Target, a beta-lactamase from Campylobacterota (possibly a single domain): MKKLNYLFIILSSASLLLYGGEMTQRSFEATLKKCEAEDNGAACAKLYYYFISSKRAYLADLQLDKQKALYYAKKACVLNDRDGCVTAGMTLYYGDQHAGIARDKESGRGLLKKACELGQDDVCTFFLNPNF

Starting binder, a nanobody numbered sequentially along its chain: QVQLVESGGGLVQAGGSLRLSCAASGYTFSIIFMGWFRQAPGKEREGVAAMDLRRDATLYADSVKGRFTISRDKGKNTVYLQMDSLKPEDTATYYCAALLRLSPGSYKAQWGQGTQVTVSS

Here is the predicted structure of the unmutated complex.
Amino acid sequence: MKKLNYLFIILSSASLLLYGGEMTQRSFEATLKKCEAEDNGAACAKLYYYFISSKRAYLADLQLDKQKALYYAKKACVLNDRDGCVTAGMTLYYGDQHAGIARDKESGRGLLKKACELGQDDVCTFFLNPNF
Amino acid sequence: QVQLVESGGGLVQAGGSLRLSCAASGYTFSIIFMGWFRQAPGKEREGVAAMDLRRDATLYADSVKGRFTISRDKGKNTVYLQMDSLKPEDTATYYCAALLRLSPGSYKAQWGQGTQVTVSS
């Protein structure tokens, strides 16, 4: 029973990996279309996760992906998506030396302030402490 | 609900060291940021050190760079602040803080109760 289940799992896993890879690519392309062609801010914010996940090595170079991740988070913020504003704001506020993203405290604070204006919580108060 | 529990504060002489811990428990949400803030009597709360947990990035206030080190314990939701070369001006109540993402577009800042650090001359 255990050996038979193991063999079945291996075959099913191989099929799921191939199908999962194709579905992941289709999901990425659909999300990209929504962001770029339909100006869907939530889709732009979701693209950030496609470009920073280590589990998507088959999609793009990880180092280039962090630059694209920031681009799409910023675009999401322009489209009034709050997650985009928080994500882009935090990325610029801290910088990312490994990804070649220089720290830009002022731009980061501006995006976090917009995130606060788009919602009802104290995100900007939390991050806009004058001594960071 | 997330709870943050600080420990490791105390009284220490100038030049000494302390290590603060902050353990997060009871959470069912994404913690995207954890860090340390401090407040001395009659002063505004200020940031000390922080970690962006999604990017593994760290940030330090200029006044503590080279003396303080923030780190995390992989596999546990715990961050540490190693404080070396302590000065009397580091005397404050130290608060752990976390930024939670509760759902798309929804965030909450969670604060610990604070731990006292006193640095004597």

The site was largely helical, with the target's Met90, Tyr94, Phe126 and Phe127 offering a hydrophobic surface and its Asp83 and Arg103 supplying charges. All structures and binding outcomes here were computed, and none was measured in the laboratory. Each candidate added binder mutations to the baseline, the best design so far.

## Candidate 1

p.Leu99Pro + p.Tyr107Leu underperformed the starting baseline badly in silico, yielding no reliable complex. In CDR3, Leu99 had rested on target Phe127, while Tyr107 had hydrogen-bonded to target Asp83 and covered Val86 and Val123. Proline may have distorted the loop, but the two mutations were not separated.

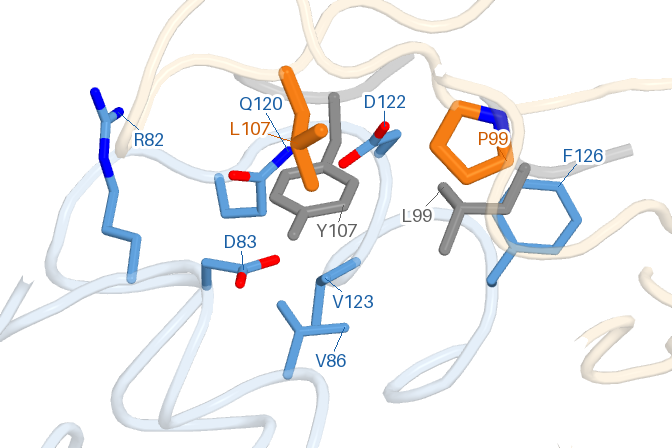
Mutations p.Leu99Pro + p.Tyr107Leu near target Asp83, Val86 and Phe126, with old side chains gray, new ones orange and target residues blue. Each close-up shows one of several predicted models, with close polar atoms joined by dashes; the description keeps to bonds found in a majority of the models.

## Candidate 2

p.Leu99Pro + p.Tyr107His also underperformed by a wide margin, again without a dependable pose. Keeping a polar ring at binder position 107 did not help, which cast suspicion on the shared proline without proving it responsible.

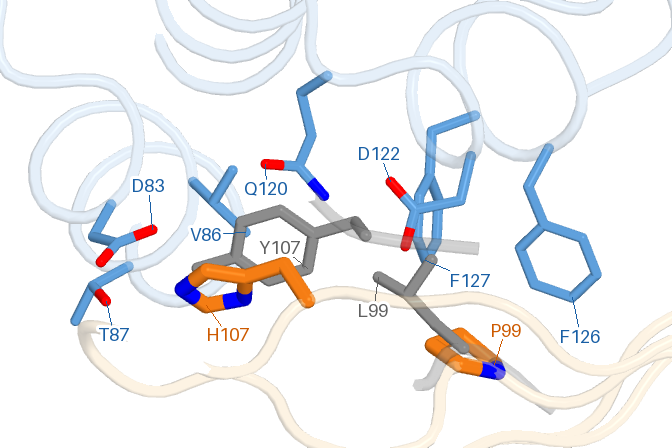
Mutations p.Leu99Pro + p.Tyr107His near target Asp83 and Phe127.

## Candidate 3

p.Arg54Gln roughly matched the baseline in silico and was not kept. In CDR2, arginine had hydrogen-bonded to target Tyr49 and Thr87; glutamine retained only the Tyr49 bond. The charge and second bond appeared dispensable.

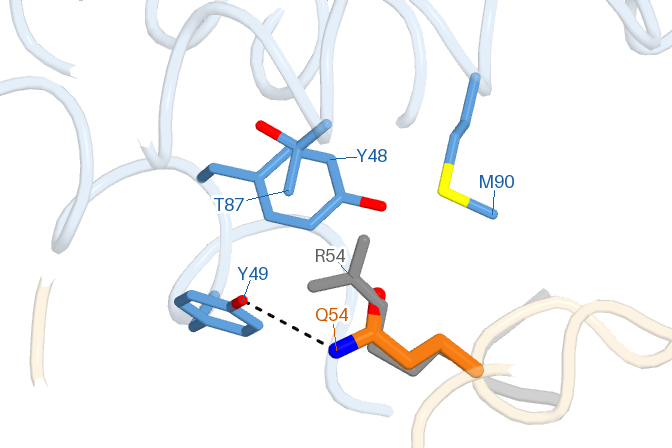
Mutation p.Arg54Gln near target Tyr49 and Thr87.

## Candidate 4

p.Phe33Asn + p.Gly105Ala greatly outperformed the baseline in silico and replaced it. Asn33 in CDR1 kept phenylalanine's contacts with target Met90, Tyr94, Phe126 and Phe127, adding a hydrogen bond to Tyr94. Ala105 in CDR3 retained a backbone bond to target Arg82 but lost one to Asp83. The new bond or a stiffer loop could have helped; neither mutation could be credited alone.

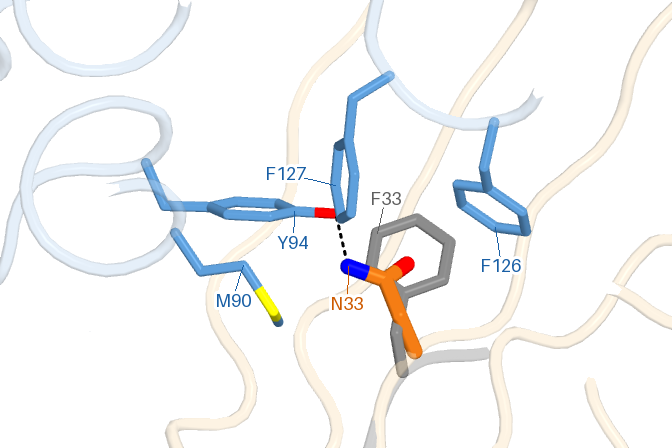
Mutation p.Phe33Asn among target Met90, Tyr94, Phe126 and Phe127.

## Candidate 5

With p.Asp52Leu + p.Leu59Tyr, the design underperformed severely, and no trustworthy pose emerged. In CDR2, Asp52 had lain against target Met90 and Tyr94, and Leu59 against target Tyr93, Tyr94, Arg103 and Phe132. Lost polarity or added bulk may have disrupted this fit.

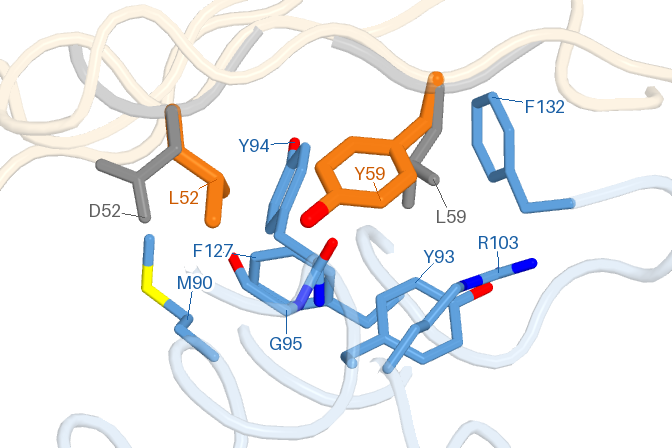
Mutations p.Asp52Leu + p.Leu59Tyr, superimposed near target Tyr94, Arg103 and Phe132.

## Candidate 6

p.Asn33His underperformed in silico. Histidine touched the same target residues as asparagine but lacked the hydrogen bond to Tyr94, suggesting that this bond was useful in this pose.

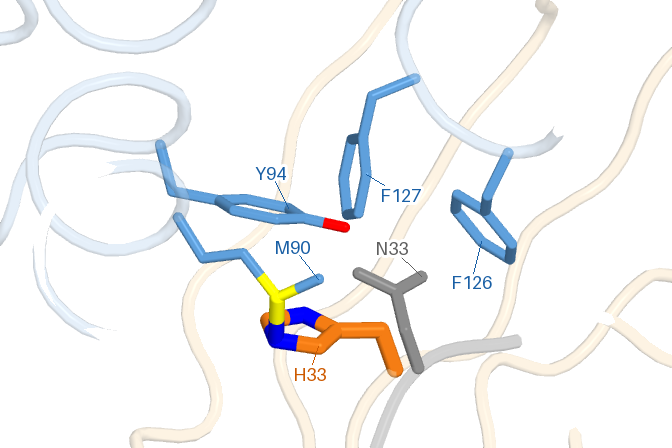
Mutation p.Asn33His near target Met90 and Tyr94.

## Candidate 7

p.Ile32Val + p.Pro104Ser performed about level with the baseline, which stayed. Valine in CDR1 preserved isoleucine's contact with target Met90, while serine in CDR3 only grazed target Asp83, where proline had packed. Both trims seemed tolerable together.

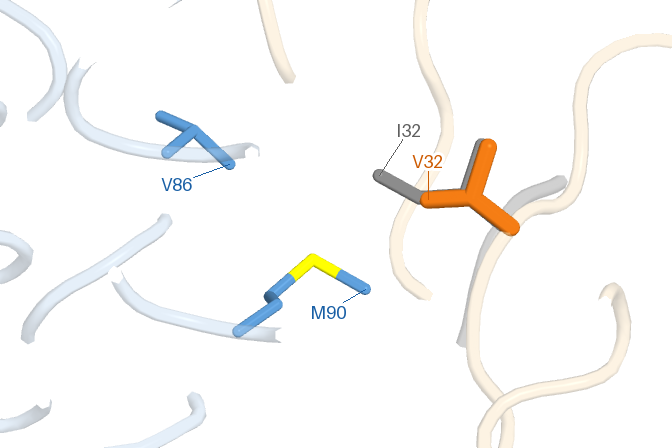
Mutation p.Ile32Val near target Val86 and Met90.

## Candidate 8

On its own, p.Asp52Gly underperformed heavily in silico. Glycine lost aspartate's contact with target Met90 and scarcely reached Tyr94, while binder Leu59 parted from target Arg103. Aspartate probably both filled this spot and helped hold CDR2 in shape.

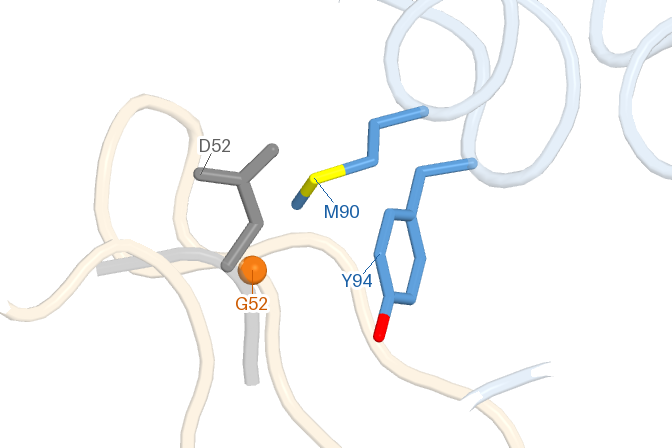
Mutation p.Asp52Gly near target Met90 and Tyr94.

## Candidate 9

The pair p.Arg55Val + p.Tyr107Leu underperformed the baseline. Valine in CDR2 gave up arginine's salt bridge to target Asp96 and hydrogen bonds to Tyr48 and Thr91. Leu107 still covered target Val86 and Val123 but lost the bonds to Asp83 and Gln120. Either set of polar losses could have mattered.

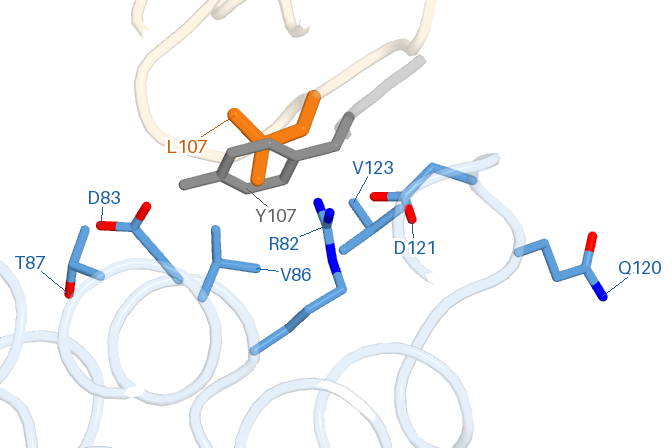
Mutation p.Tyr107Leu near target Asp83, Val86 and Val123.

## Candidate 10

p.Ala57Glu outperformed in silico and became the baseline. Alanine in CDR2 had touched target Tyr94; glutamate instead formed a salt bridge with target Arg103, a charge pairing that plausibly drove the gain.

The pose also shifted. Binder Asn33 lost target Met90 and its bond to Tyr94, while in the binder framework Phe37 reached target Thr125 and the Gly47 backbone bonded to target Asn131. Later mutations therefore met different surroundings.

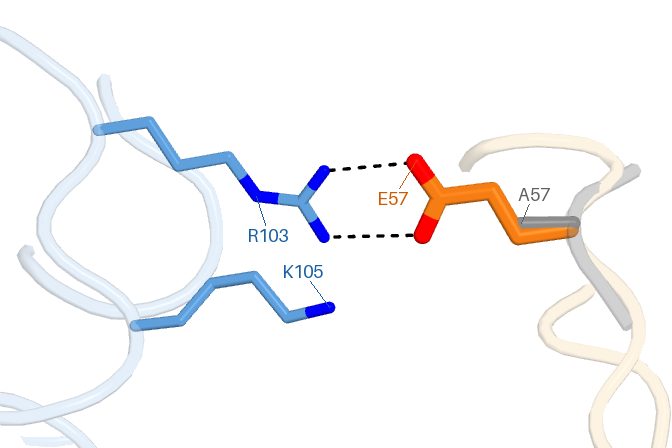
Mutation p.Ala57Glu, superimposed near target Arg103 and Lys105.

## Candidate 11

p.Asn33Phe + p.Ala50Phe made little difference in silico and was set aside. Phe33 added target Phe127 to asparagine's contact with Phe126. Phe50 in CDR2 extended from target Phe132 to Phe126 and Asn129, but binder Phe37 lost Phe132, so some packing may simply have been traded.

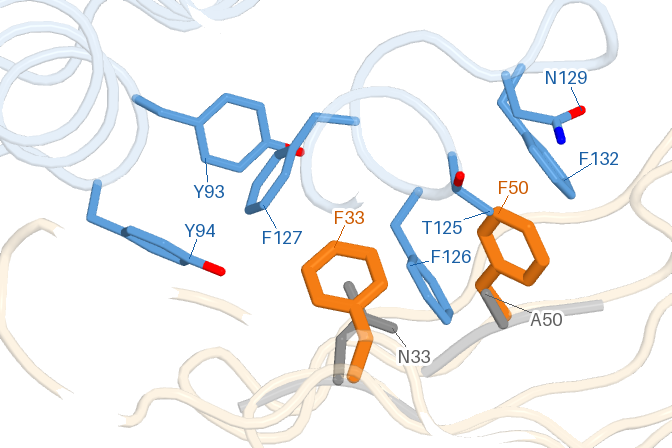
Mutations p.Asn33Phe + p.Ala50Phe near target Phe126, Phe127 and Phe132.

## Candidate 12

p.Arg54Ile was about even with the baseline and went no further. Isoleucine leaned on target Tyr94 as arginine now did. As with glutamine earlier, the position seemed not to need a positive charge.

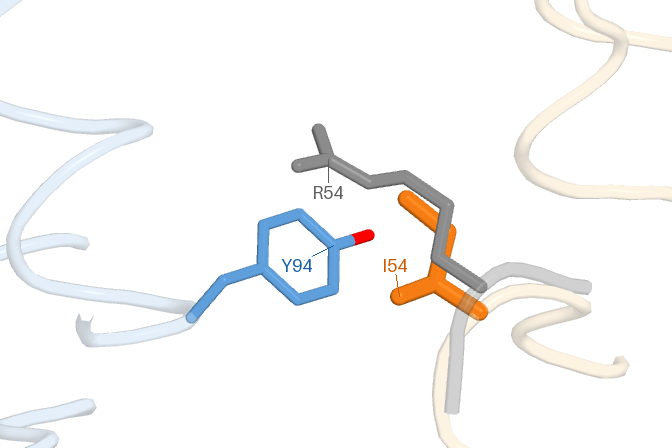
Mutation p.Arg54Ile beside target Tyr94.

## Candidate 13

p.Leu99Val + p.Tyr107Met underperformed sharply in silico. Valine kept target Phe126 and Phe127 but lost leucine's contact with Asp122. Methionine covered target Val86, Met90 and Val123, as tyrosine had. The pose moved, however, and binder Asp52 lost a hydrogen bond to target Tyr94. Side-chain shape in CDR3 may thus have positioned the other loops.

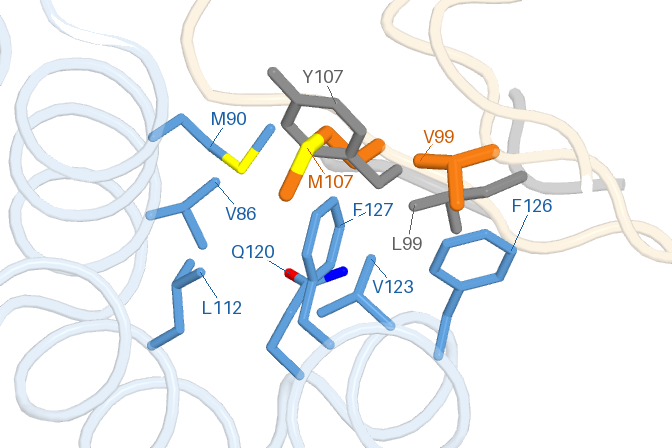
Mutations p.Leu99Val + p.Tyr107Met near target Val86, Met90 and Phe126.

## Candidate 14

Alone, p.Asn33Phe left performance essentially unchanged and was not adopted. The ring reached target Phe127 as well as Phe126. With asparagine no longer bonded to target Tyr94, the two side chains appeared interchangeable.

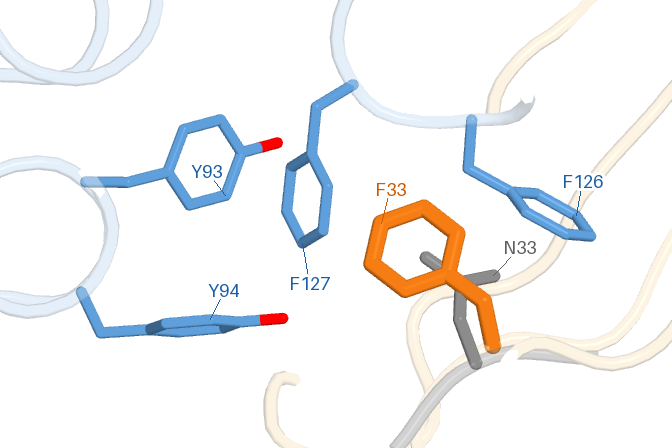
Mutation p.Asn33Phe near target Phe126 and Phe127.

## Candidate 15

p.Asn33Phe + p.Ala109Val outperformed the baseline in silico, and both mutations were carried forward. Phe33 again met target Phe126 and Phe127. Valine in CDR3 gave up alanine's backbone bond to target Asp122 but kept packing there and reached Thr125. Since Phe33 alone had been neutral, the gain pointed to valine's fuller packing, at least alongside Phe33.

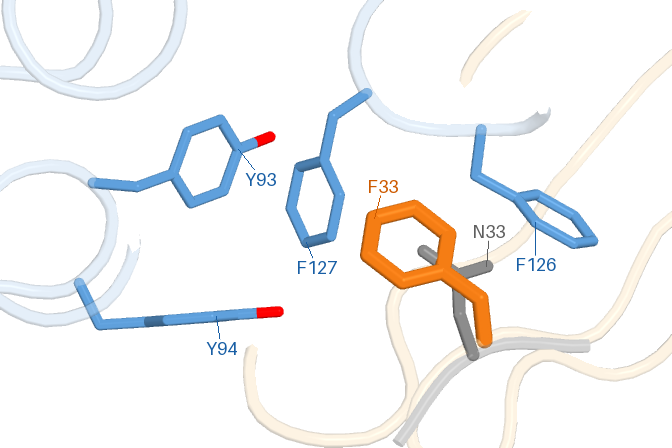
Mutation p.Asn33Phe near target Tyr94, Phe126 and Phe127.

## Candidate 16

In silico, p.Leu99Gly + p.Val109Gly underperformed by a long way. Where leucine had covered target Asp122, Phe126 and Phe127, Gly99 merely brushed Phe126. Gly109 exchanged packing on target Asp122 and Thr125 for a backbone bond to Asp122. Removing both side chains probably left a hollow and loosened CDR3.

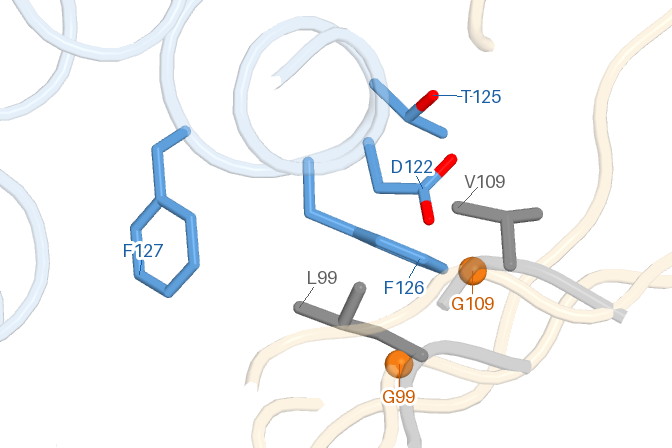
Mutations p.Leu99Gly + p.Val109Gly near target Asp122, Thr125, Phe126 and Phe127.

## Candidate 17

p.Arg55Trp + p.Tyr107Thr underperformed in silico. Tryptophan kept contact with target Tyr94 and Arg103, bonded to the Tyr94 backbone and removed a positive charge from beside Arg103. Threonine bonded to target Gln120 but abandoned Val86, Met90 and Val123, and binder Asp52 lost its bond to target Tyr94. Those losses may have outweighed any relief of repulsion.

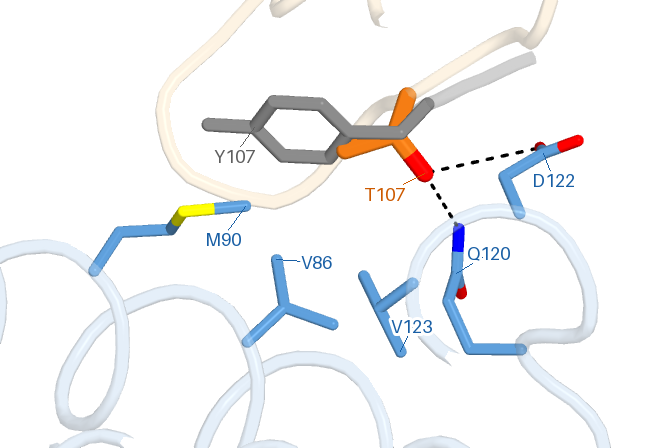
Mutation p.Tyr107Thr near target Val86, Met90, Gln120 and Val123.

## The final design

Candidate 15 was the overall best and far outperformed the start in silico, with a confidently modelled interface. It carried p.Ala57Glu + p.Gly105Ala + p.Ala109Val, position 33 having returned to phenylalanine.

Final sequence: QVQLVESGGGLVQAGGSLRLSCAASGYTFSIIFMGWFRQAPGKEREGVAAMDLRRDETLYADSVKGRFTISRDKGKNTVYLQMDSLKPEDTATYYCAALLRLSPASYKVQWGQGTQVTVSS

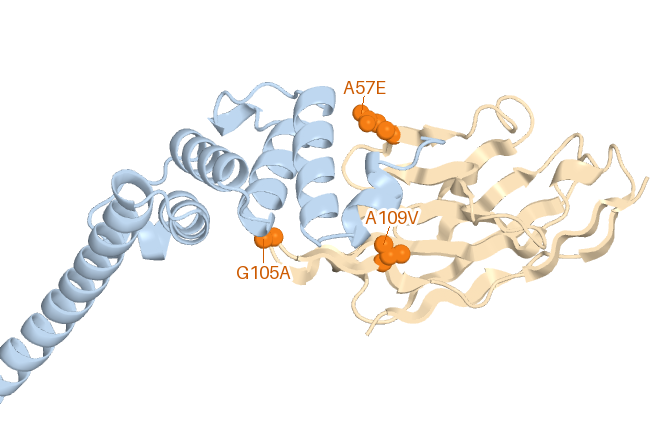
The final complex, with the target pale blue, the binder pale orange and side chains differing from the start as orange spheres.

## What the predictions favored

The predictions favored hydrophobic cover for target Phe126 and Phe127, supplied by binder Leu99 and Phe33, with framework Phe37 spanning target Phe126 and Phe132. They preferred valine at binder position 109, against target Asp122 and Thr125, and the large ring of binder Tyr107 over target Val86, Met90 and Val123. In CDR2 they favored two acids: Asp52, hydrogen-bonded to target Tyr94, and Glu57, finally paired with target Arg103 and Lys105. Binder position 54 was permissive, and the preference at 33 depended on the pose.

The clearest change to avoid was glycine at binder position 52. Histidine at 33 also fared worse in the earlier pose. Every candidate replacing binder Leu99 or Tyr107 underperformed, though always with a second mutation present, so the predictions favored keeping both without establishing their separate contributions.